Target, an acetyltransferase from Flavobacteriaceae (possibly one domain of it): MNTNPTPIIKKISARETHAVRHPVLRAGKPLNSCVFEGDDYENTFHLGLYVNQKLAAVASFLKNNHPLIPEKHQYQLRGMAVLHEFQKKGLGKEILNHAETILKQKNTDVIWCNTREGAVNFYRNCNFNIIGEPFVIKDIGLHFIMSKYLKV
Starting binder, a nanobody numbered sequentially along its chain: QVQLVESGGGLVQAGGSLRLSCAASGFSSRMSRMAWYRQAPGKEREWVAAIYAFNIDIRYADSVKGRFTISRDNAKNTVYLQMNSLKPEDTAVYYCNVVTNPRGPKYGDYWGQGTQVTVSA

All structures and binding effects reported here are computed, not measured.

## Mutant 1

The first mutant carries p.Ala53Val + p.Asn101Ser + p.Gly108Ala. In the starting design, the current lead, CDR3 residue Asn101 hydrogen-bonds to target Glu133; Ala53 (CDR2) and Gly108 (CDR3) have no steady target contact. As a result of these mutations, predicted affinity toward the target is gained, and the mutant becomes the current lead. Ser101 only grazes Glu133, while Val53 and Ala108 stay off the target. Elsewhere, binder Arg33 gains a hydrogen bond to the Pro67 backbone and Asn55 one to the Gly132 backbone. These new polar contacts may outweigh the one lost, though no single mutation can be credited.

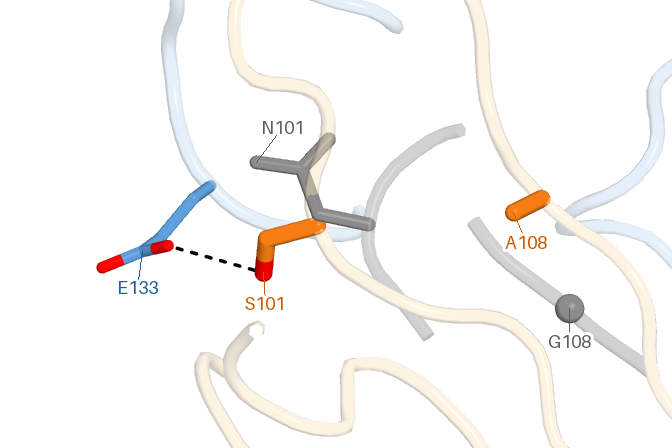
p.Asn101Ser and p.Gly108Ala near target Glu133, with old side chains gray, new ones orange and target residues blue. In every panel, a dashed line is a polar contact in that particular model; only those that persist from model to model count as bonds in the text.

## Mutant 2

This mutant combines p.Arg30Tyr (CDR1) with p.Tyr52Lys (CDR2). In the current lead, Arg30 forms a salt bridge with target Glu133, and Tyr52 packs against Leu68 and hydrogen-bonds to its backbone. Computed effect: p.Arg30Tyr + p.Tyr52Lys in the binder greatly weakens binding to the target. The current lead stands. The model cannot place this mutant reliably, so its contacts are unreadable. A likely reason is that tyrosine cannot supply arginine's positive charge, nor lysine the aromatic ring of tyrosine.

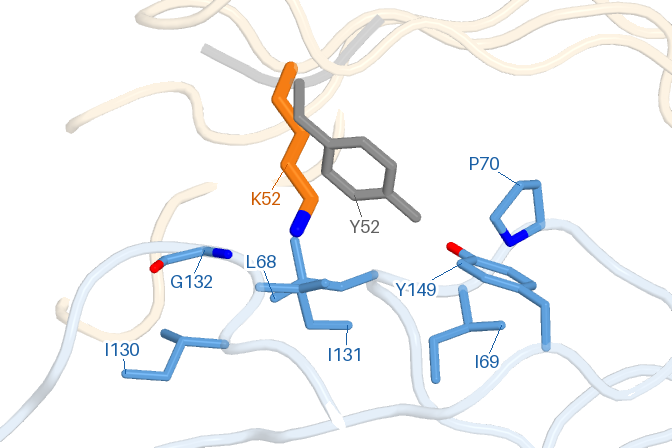
p.Tyr52Lys laid onto the earlier design's pose, near target Leu68, Ile69, Pro70, Ile130, Ile131, Gly132 and Tyr149.

## Mutant 3

Three CDR2 mutations come together: p.Ala50Phe + p.Phe54Ile + p.Arg59Thr. In the current lead, Ala50 sits lightly against target Pro70, Phe54 packs on Gly132, Glu133 and Pro134, and Arg59 packs on and hydrogen-bonds to Tyr149. Think of this trio as a severe predicted downgrade to binding; the current lead is unchanged. No reliable pose emerges. Bulky Phe50 may crowd the interface, and short, uncharged Thr59 cannot reach as arginine does, but the three effects are not separated.

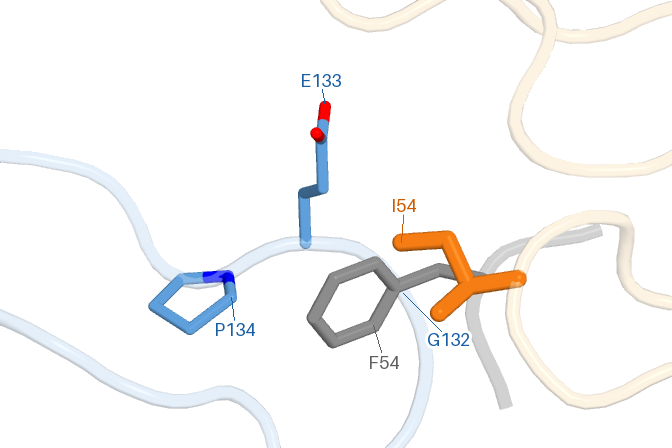
p.Phe54Ile laid onto the earlier design's pose, near target Gly132, Glu133 and Pro134.

## Mutant 4

Here p.Arg33Gln (CDR1) joins p.Pro105Leu (CDR3). Arg33 packs on target Leu68 and Pro70 and hydrogen-bonds to the backbones of Pro67 and Leu68; Pro105 packs on Phe135. As a result of p.Arg33Gln + p.Pro105Leu, much of the predicted affinity toward the target is lost, and the current lead is kept. The new side chains cannot be placed with confidence. Glutamine is shorter than arginine and uncharged, so it probably cannot hold the same set of contacts.

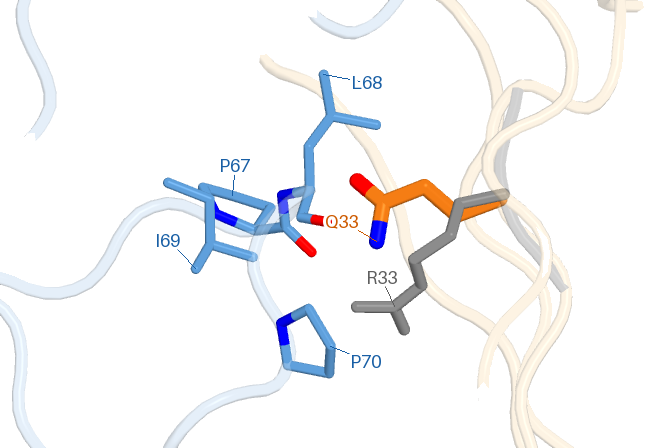
p.Arg33Gln laid onto the earlier design's pose, near target Pro67, Leu68, Ile69 and Pro70.

## Mutant 5

p.Phe54Ile returns, now with p.Pro105Gly. As before, Phe54 packs on target Gly132, Glu133 and Pro134, and Pro105 on Phe135. Modelled effect: p.Phe54Ile + p.Pro105Gly in the binder strengthens binding to the target. This mutant is the new current lead. Both new residues touch those target residues only lightly, so the contacts do not explain the gain. Smaller side chains may simply relieve crowding.

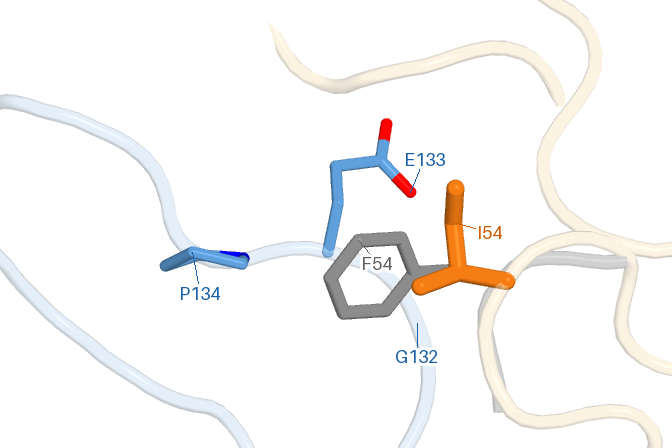
p.Phe54Ile near target Gly132, Glu133 and Pro134.

## Mutant 6

Two polar CDR2 residues become valine: p.Asn55Val + p.Arg59Val. In the current lead, Asn55 packs on target Ile131 and hydrogen-bonds to the Gly132 backbone, while Arg59 forms a salt bridge with Glu71 and packs on Tyr149. Think of this pair as a large expected downgrade to binding; the current lead remains. The pose is too uncertain to read. Valine can offer neither a side-chain hydrogen bond nor a charge to pair with Glu71, which plausibly accounts for the loss.

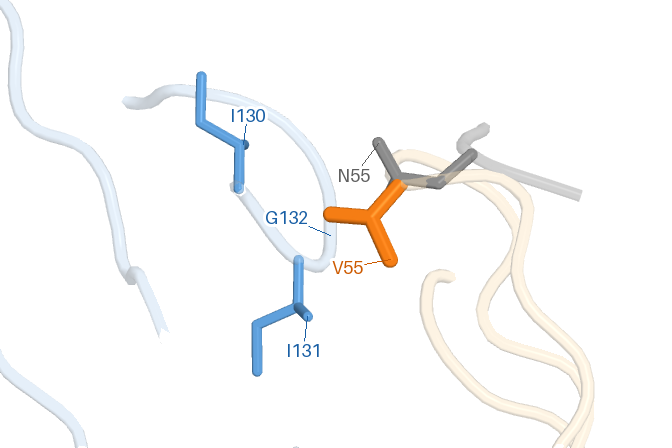
p.Asn55Val laid onto the earlier design's pose, near target Ile130, Ile131 and Gly132.

## Mutant 7

This mutant pairs p.Asn55Ile with p.Pro102Asn (CDR3). Asn55 has the contacts just described, and Pro102 packs on target Phe135. As a result of p.Asn55Ile + p.Pro102Asn, predicted affinity toward the target is lost, and the current lead holds. Ile55 packs on both Ile130 and Ile131, but the hydrogen bond to Gly132 is gone, and Asn102 has no steady contact. Added greasy packing seems not to repay the lost polar and proline contacts, even though Arg33 gains a hydrogen bond to the Leu68 backbone.

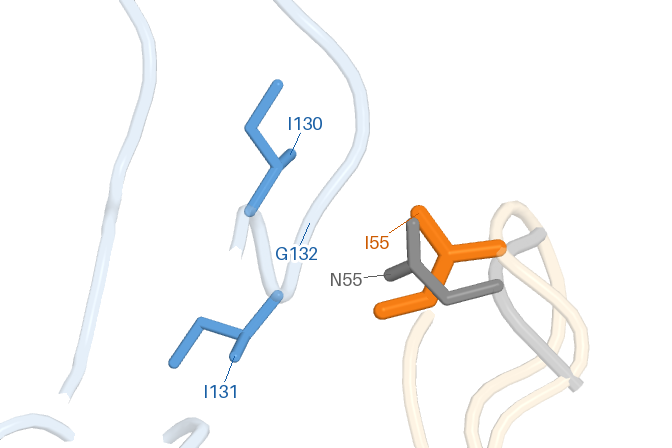
p.Asn55Ile near target Ile130, Ile131 and Gly132.

## Mutant 8

The mutations are p.Ser32Ala (CDR1) + p.Asp57Ile + p.Ile58Thr (both CDR2). Ser32 lightly touches target Leu68, Gly132 and Glu133, Asp57 grazes Tyr149, and Ile58 has no steady contact. Predicted effect: this trio in the binder strengthens binding to the target, and the mutant becomes the current lead. Ile57 now packs on Asn129, Tyr52 hydrogen-bonds to Tyr149, and Ile54 packs on Ile130. Asn55 gives up its contacts with Ile131 and Gly132. Replacing charged Asp57 with a hydrophobic residue may favor packing here, but the three mutations are not isolated.

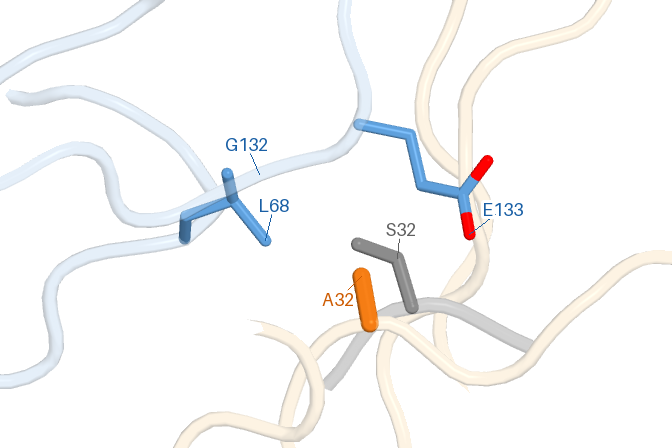
p.Ser32Ala near target Leu68, Gly132 and Glu133.

## Mutant 9

p.Tyr52Lys is tried again, this time with p.Arg30Ser. Arg30 packs on and salt-bridges target Glu133; Tyr52 packs on Leu68 and Ile131 and hydrogen-bonds to Tyr149 and the Leu68 backbone. Think of p.Arg30Ser + p.Tyr52Lys as a steep predicted downgrade to binding; the current lead stays in place. Lys52 keeps only its packing on Ile131, Ser30 hardly reaches Glu133, and Ile54 and Ile57 lose packing too. The missing charge at 30 and missing aromatic ring at 52 are the likely causes.

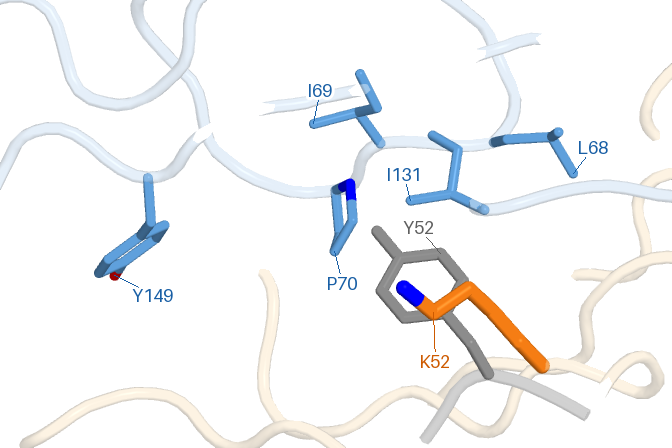
p.Tyr52Lys near target Leu68, Ile69, Pro70, Ile131 and Tyr149.

## Mutant 10

This mutant combines p.Arg30Gly + p.Asn55Ser + p.Arg59Lys. Arg30 engages target Glu133, Asn55 hydrogen-bonds to the Ile130 backbone, and Arg59 salt-bridges Glu71 while packing on Tyr149. As a result of these mutations, computed affinity toward the target is lost, so the current lead is retained. Lys59 preserves the salt bridge but not the packing, and Gly30 and Ser55 make no steady contact. Losing the side chain at 30, and its charge with it, probably contributes.

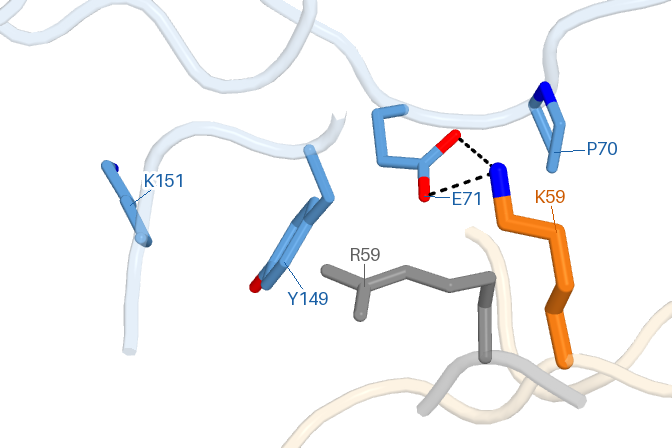
p.Arg59Lys near target Pro70, Glu71, Tyr149 and Lys151.

## Mutant 11

Here the changes are p.Ala32Tyr + p.Arg33Phe + p.Asn55Ala. Ala32 lightly touches target Leu68, Arg33 packs on it, and Asn55 hydrogen-bonds to the Ile130 backbone. Modelled effect: this trio in the binder sharply weakens binding to the target, and the current lead is not replaced. The pose is unreliable. Large aromatic rings at 32 and 33 may not fit where alanine and arginine did, and Ala55 cannot make the side-chain hydrogen bond.

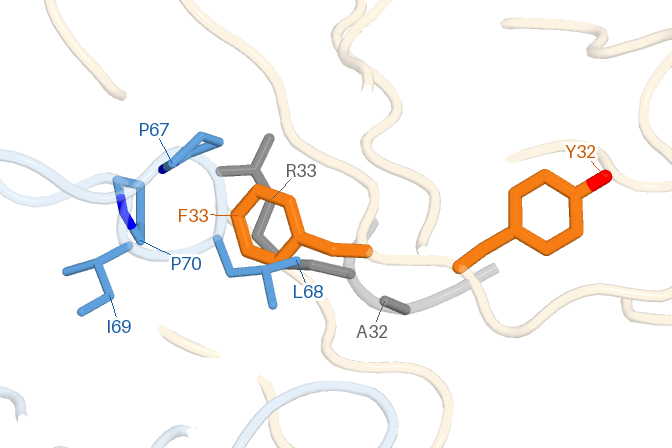
p.Arg33Phe and p.Ala32Tyr near target Pro67, Leu68, Ile69 and Pro70.

## Mutant 12

The set is p.Ile54Glu + p.Arg59Met + p.Tyr107Ser. Ile54 packs on target Ile130, Ile131 and Gly132; Arg59 pairs with Glu71 and packs on Tyr149; Tyr107 (CDR3) packs on His66, Pro67 and Leu68. Think of this trio as a major expected downgrade to binding; the current lead carries on. No trustworthy pose results. A charged residue at 54 suits a hydrophobic contact poorly, and the other two mutations remove a charge and an aromatic ring.

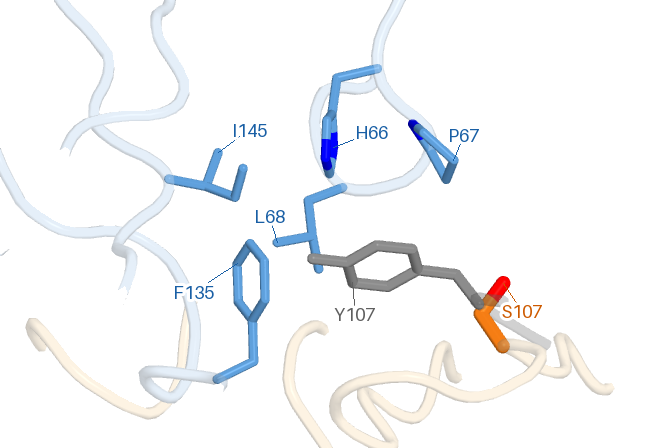
p.Tyr107Ser laid onto the earlier design's pose, near target His66, Pro67, Leu68, Phe135 and Ile145.

## Mutant 13

The same three positions change more conservatively: p.Ile54Phe + p.Arg59His + p.Tyr107Phe. Their contacts in the current lead are those just given. As a result of these mutations, predicted affinity toward the target is heavily lost, and the current lead survives. Yet Phe54 packs on Ile130, Gly132, Glu133 and Pro134, His59 hydrogen-bonds to Glu71 and packs on Tyr149, and Phe107 keeps all of its packing. The lost Arg59 salt bridge may matter, but the contacts do not explain so large a drop.

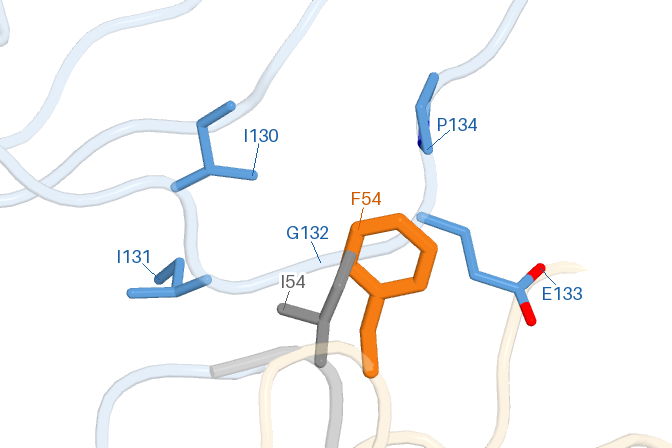
p.Ile54Phe near target Ile130, Ile131, Gly132, Glu133 and Pro134.

## Mutant 14

p.Arg33Lys + p.Arg59Asn + p.Val99Leu are combined. Arg33 and Val99 (CDR3) both pack on target Leu68, and Arg59 bridges to Glu71 and packs on Tyr149. Computed effect: this trio in the binder weakens binding to the target by a wide margin. The current lead is unaltered. The mutant's contacts cannot be read with confidence. Asn59 has no charge to pair with Glu71, a probable part of the loss.

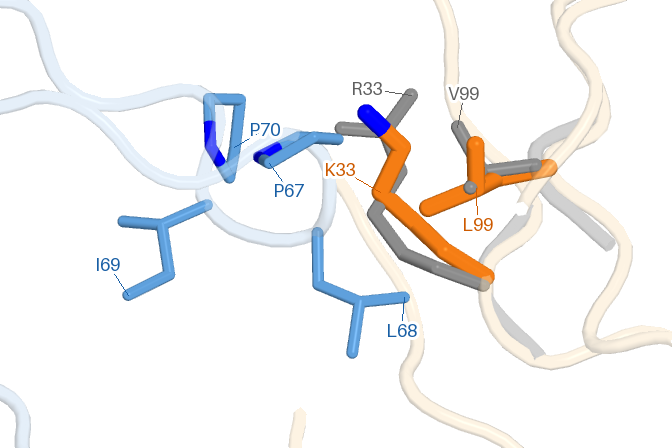
p.Arg33Lys and p.Val99Leu laid onto the earlier design's pose, near target Pro67, Leu68, Ile69 and Pro70.

## Mutant 15

This mutant has p.Ile54Glu + p.Asn55Tyr + p.Ser101Asp. Ile54 packs on target Ile130, Ile131 and Gly132, Asn55 hydrogen-bonds to the Ile130 backbone, and Ser101 grazes Glu133. Think of the trio as a drastic predicted downgrade to binding; the current lead persists. Glu54 and Asp101 both lie close to Glu133, so repulsion between negative charges is the likely reason. Tyr55 packs on Ile130 without the former hydrogen bond.

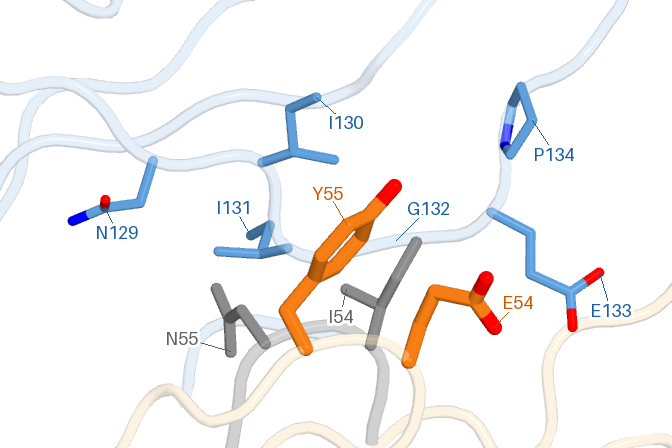
p.Ile54Glu and p.Asn55Tyr near target Asn129, Ile130, Ile131, Gly132, Glu133 and Pro134.

## Mutant 16

Three CDR2 residues change: p.Tyr52Gln + p.Ile57Val + p.Arg59Lys. Tyr52 packs on target Leu68 and Ile131 and hydrogen-bonds to Tyr149 and the Leu68 backbone; Ile57 packs on Asn129; Arg59 engages Glu71 and Tyr149. As a result of these mutations, modelled affinity toward the target falls far, and the current lead endures. Lys59 keeps both partners, but Gln52 makes only light contacts and Val57 none that is steady. Loss of the aromatic ring at 52 is a plausible main cause.

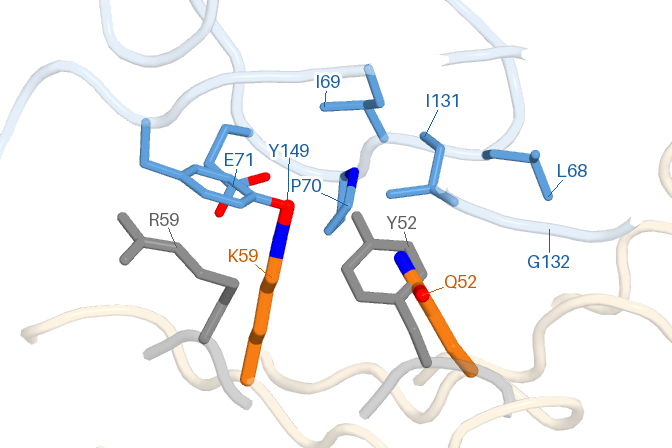
p.Tyr52Gln and p.Arg59Lys near target Leu68, Ile69, Pro70, Glu71, Ile131, Gly132 and Tyr149.

## Mutant 17

The last mutant joins p.Arg30Pro with p.Val99Ile. Arg30 packs on and salt-bridges target Glu133, and Val99 packs on Leu68. Predicted effect: p.Arg30Pro + p.Val99Ile in the binder leaves binding to the target about as is, so the current lead is not displaced. Pro30 still packs on Glu133 but without the salt bridge, and Ile99 keeps its packing on Leu68. The preserved packing may explain the small net effect.

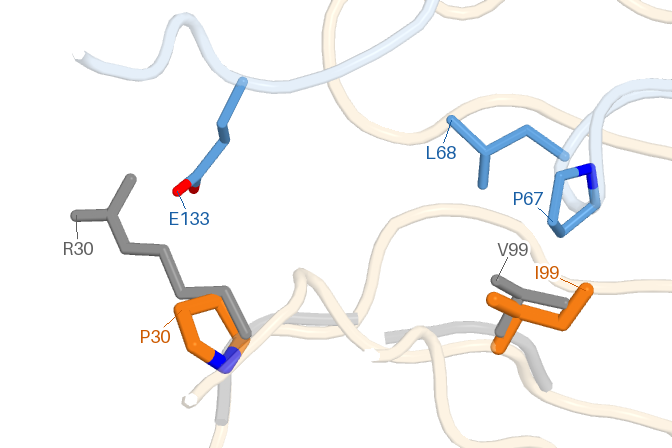
p.Val99Ile and p.Arg30Pro near target Pro67, Leu68 and Glu133.

## Final design

The overall best is mutant 8, which holds the mutations of mutants 1, 5 and 8 and is predicted to bind far better than the starting design.

Final binder: QVQLVESGGGLVQAGGSLRLSCAASGFSSRMARMAWYRQAPGKEREWVAAIYVINIITRYADSVKGRFTISRDNAKNTVYLQMNSLKPEDTAVYYCNVVTSPRGGKYADYWGQGTQVTVSA

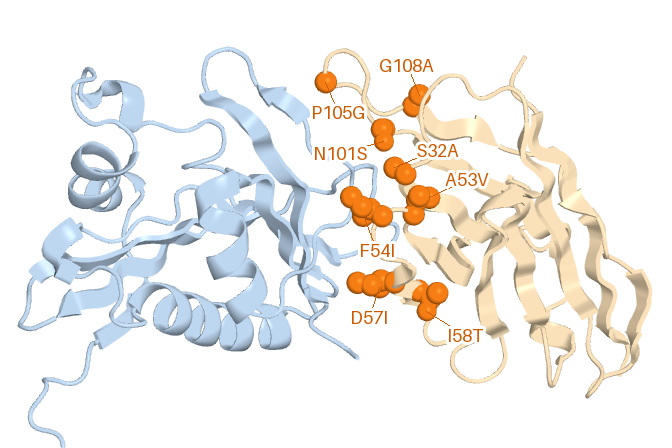
The whole final complex, target pale blue and binder pale orange, with side chains that differ from the start as orange spheres.

## What this target wants from a binder

The predictions favor a binder that meets the target's hydrophobic loops with well-fitted side chains and its acidic residues with positive charge. Most mutations were tested together, so these preferences are provisional.

Arg59 faces Glu71 and Tyr149, and every replacement tried there sits in a losing mutant, including lysine, which keeps the salt bridge. Arg33, beside Leu68, likewise has no successful substitute. Arg30 suits Glu133, though proline is tolerated alongside p.Val99Ile. Position 52 favors tyrosine, which combines aromatic packing with hydrogen bonding; lysine and glutamine both accompany large losses. Position 55 favors asparagine over the smaller, hydrophobic and aromatic alternatives tried.

Position 54 favors isoleucine in the final background, and position 57 appears to as well. Tyr107 packs on His66, Pro67 and Leu68 and is best kept, while position 99 accepts valine or isoleucine against Leu68. Above all, the predictions advise against negative charge near Glu133, and against giving up the arginines at 33 and 59 or the tyrosine at 52.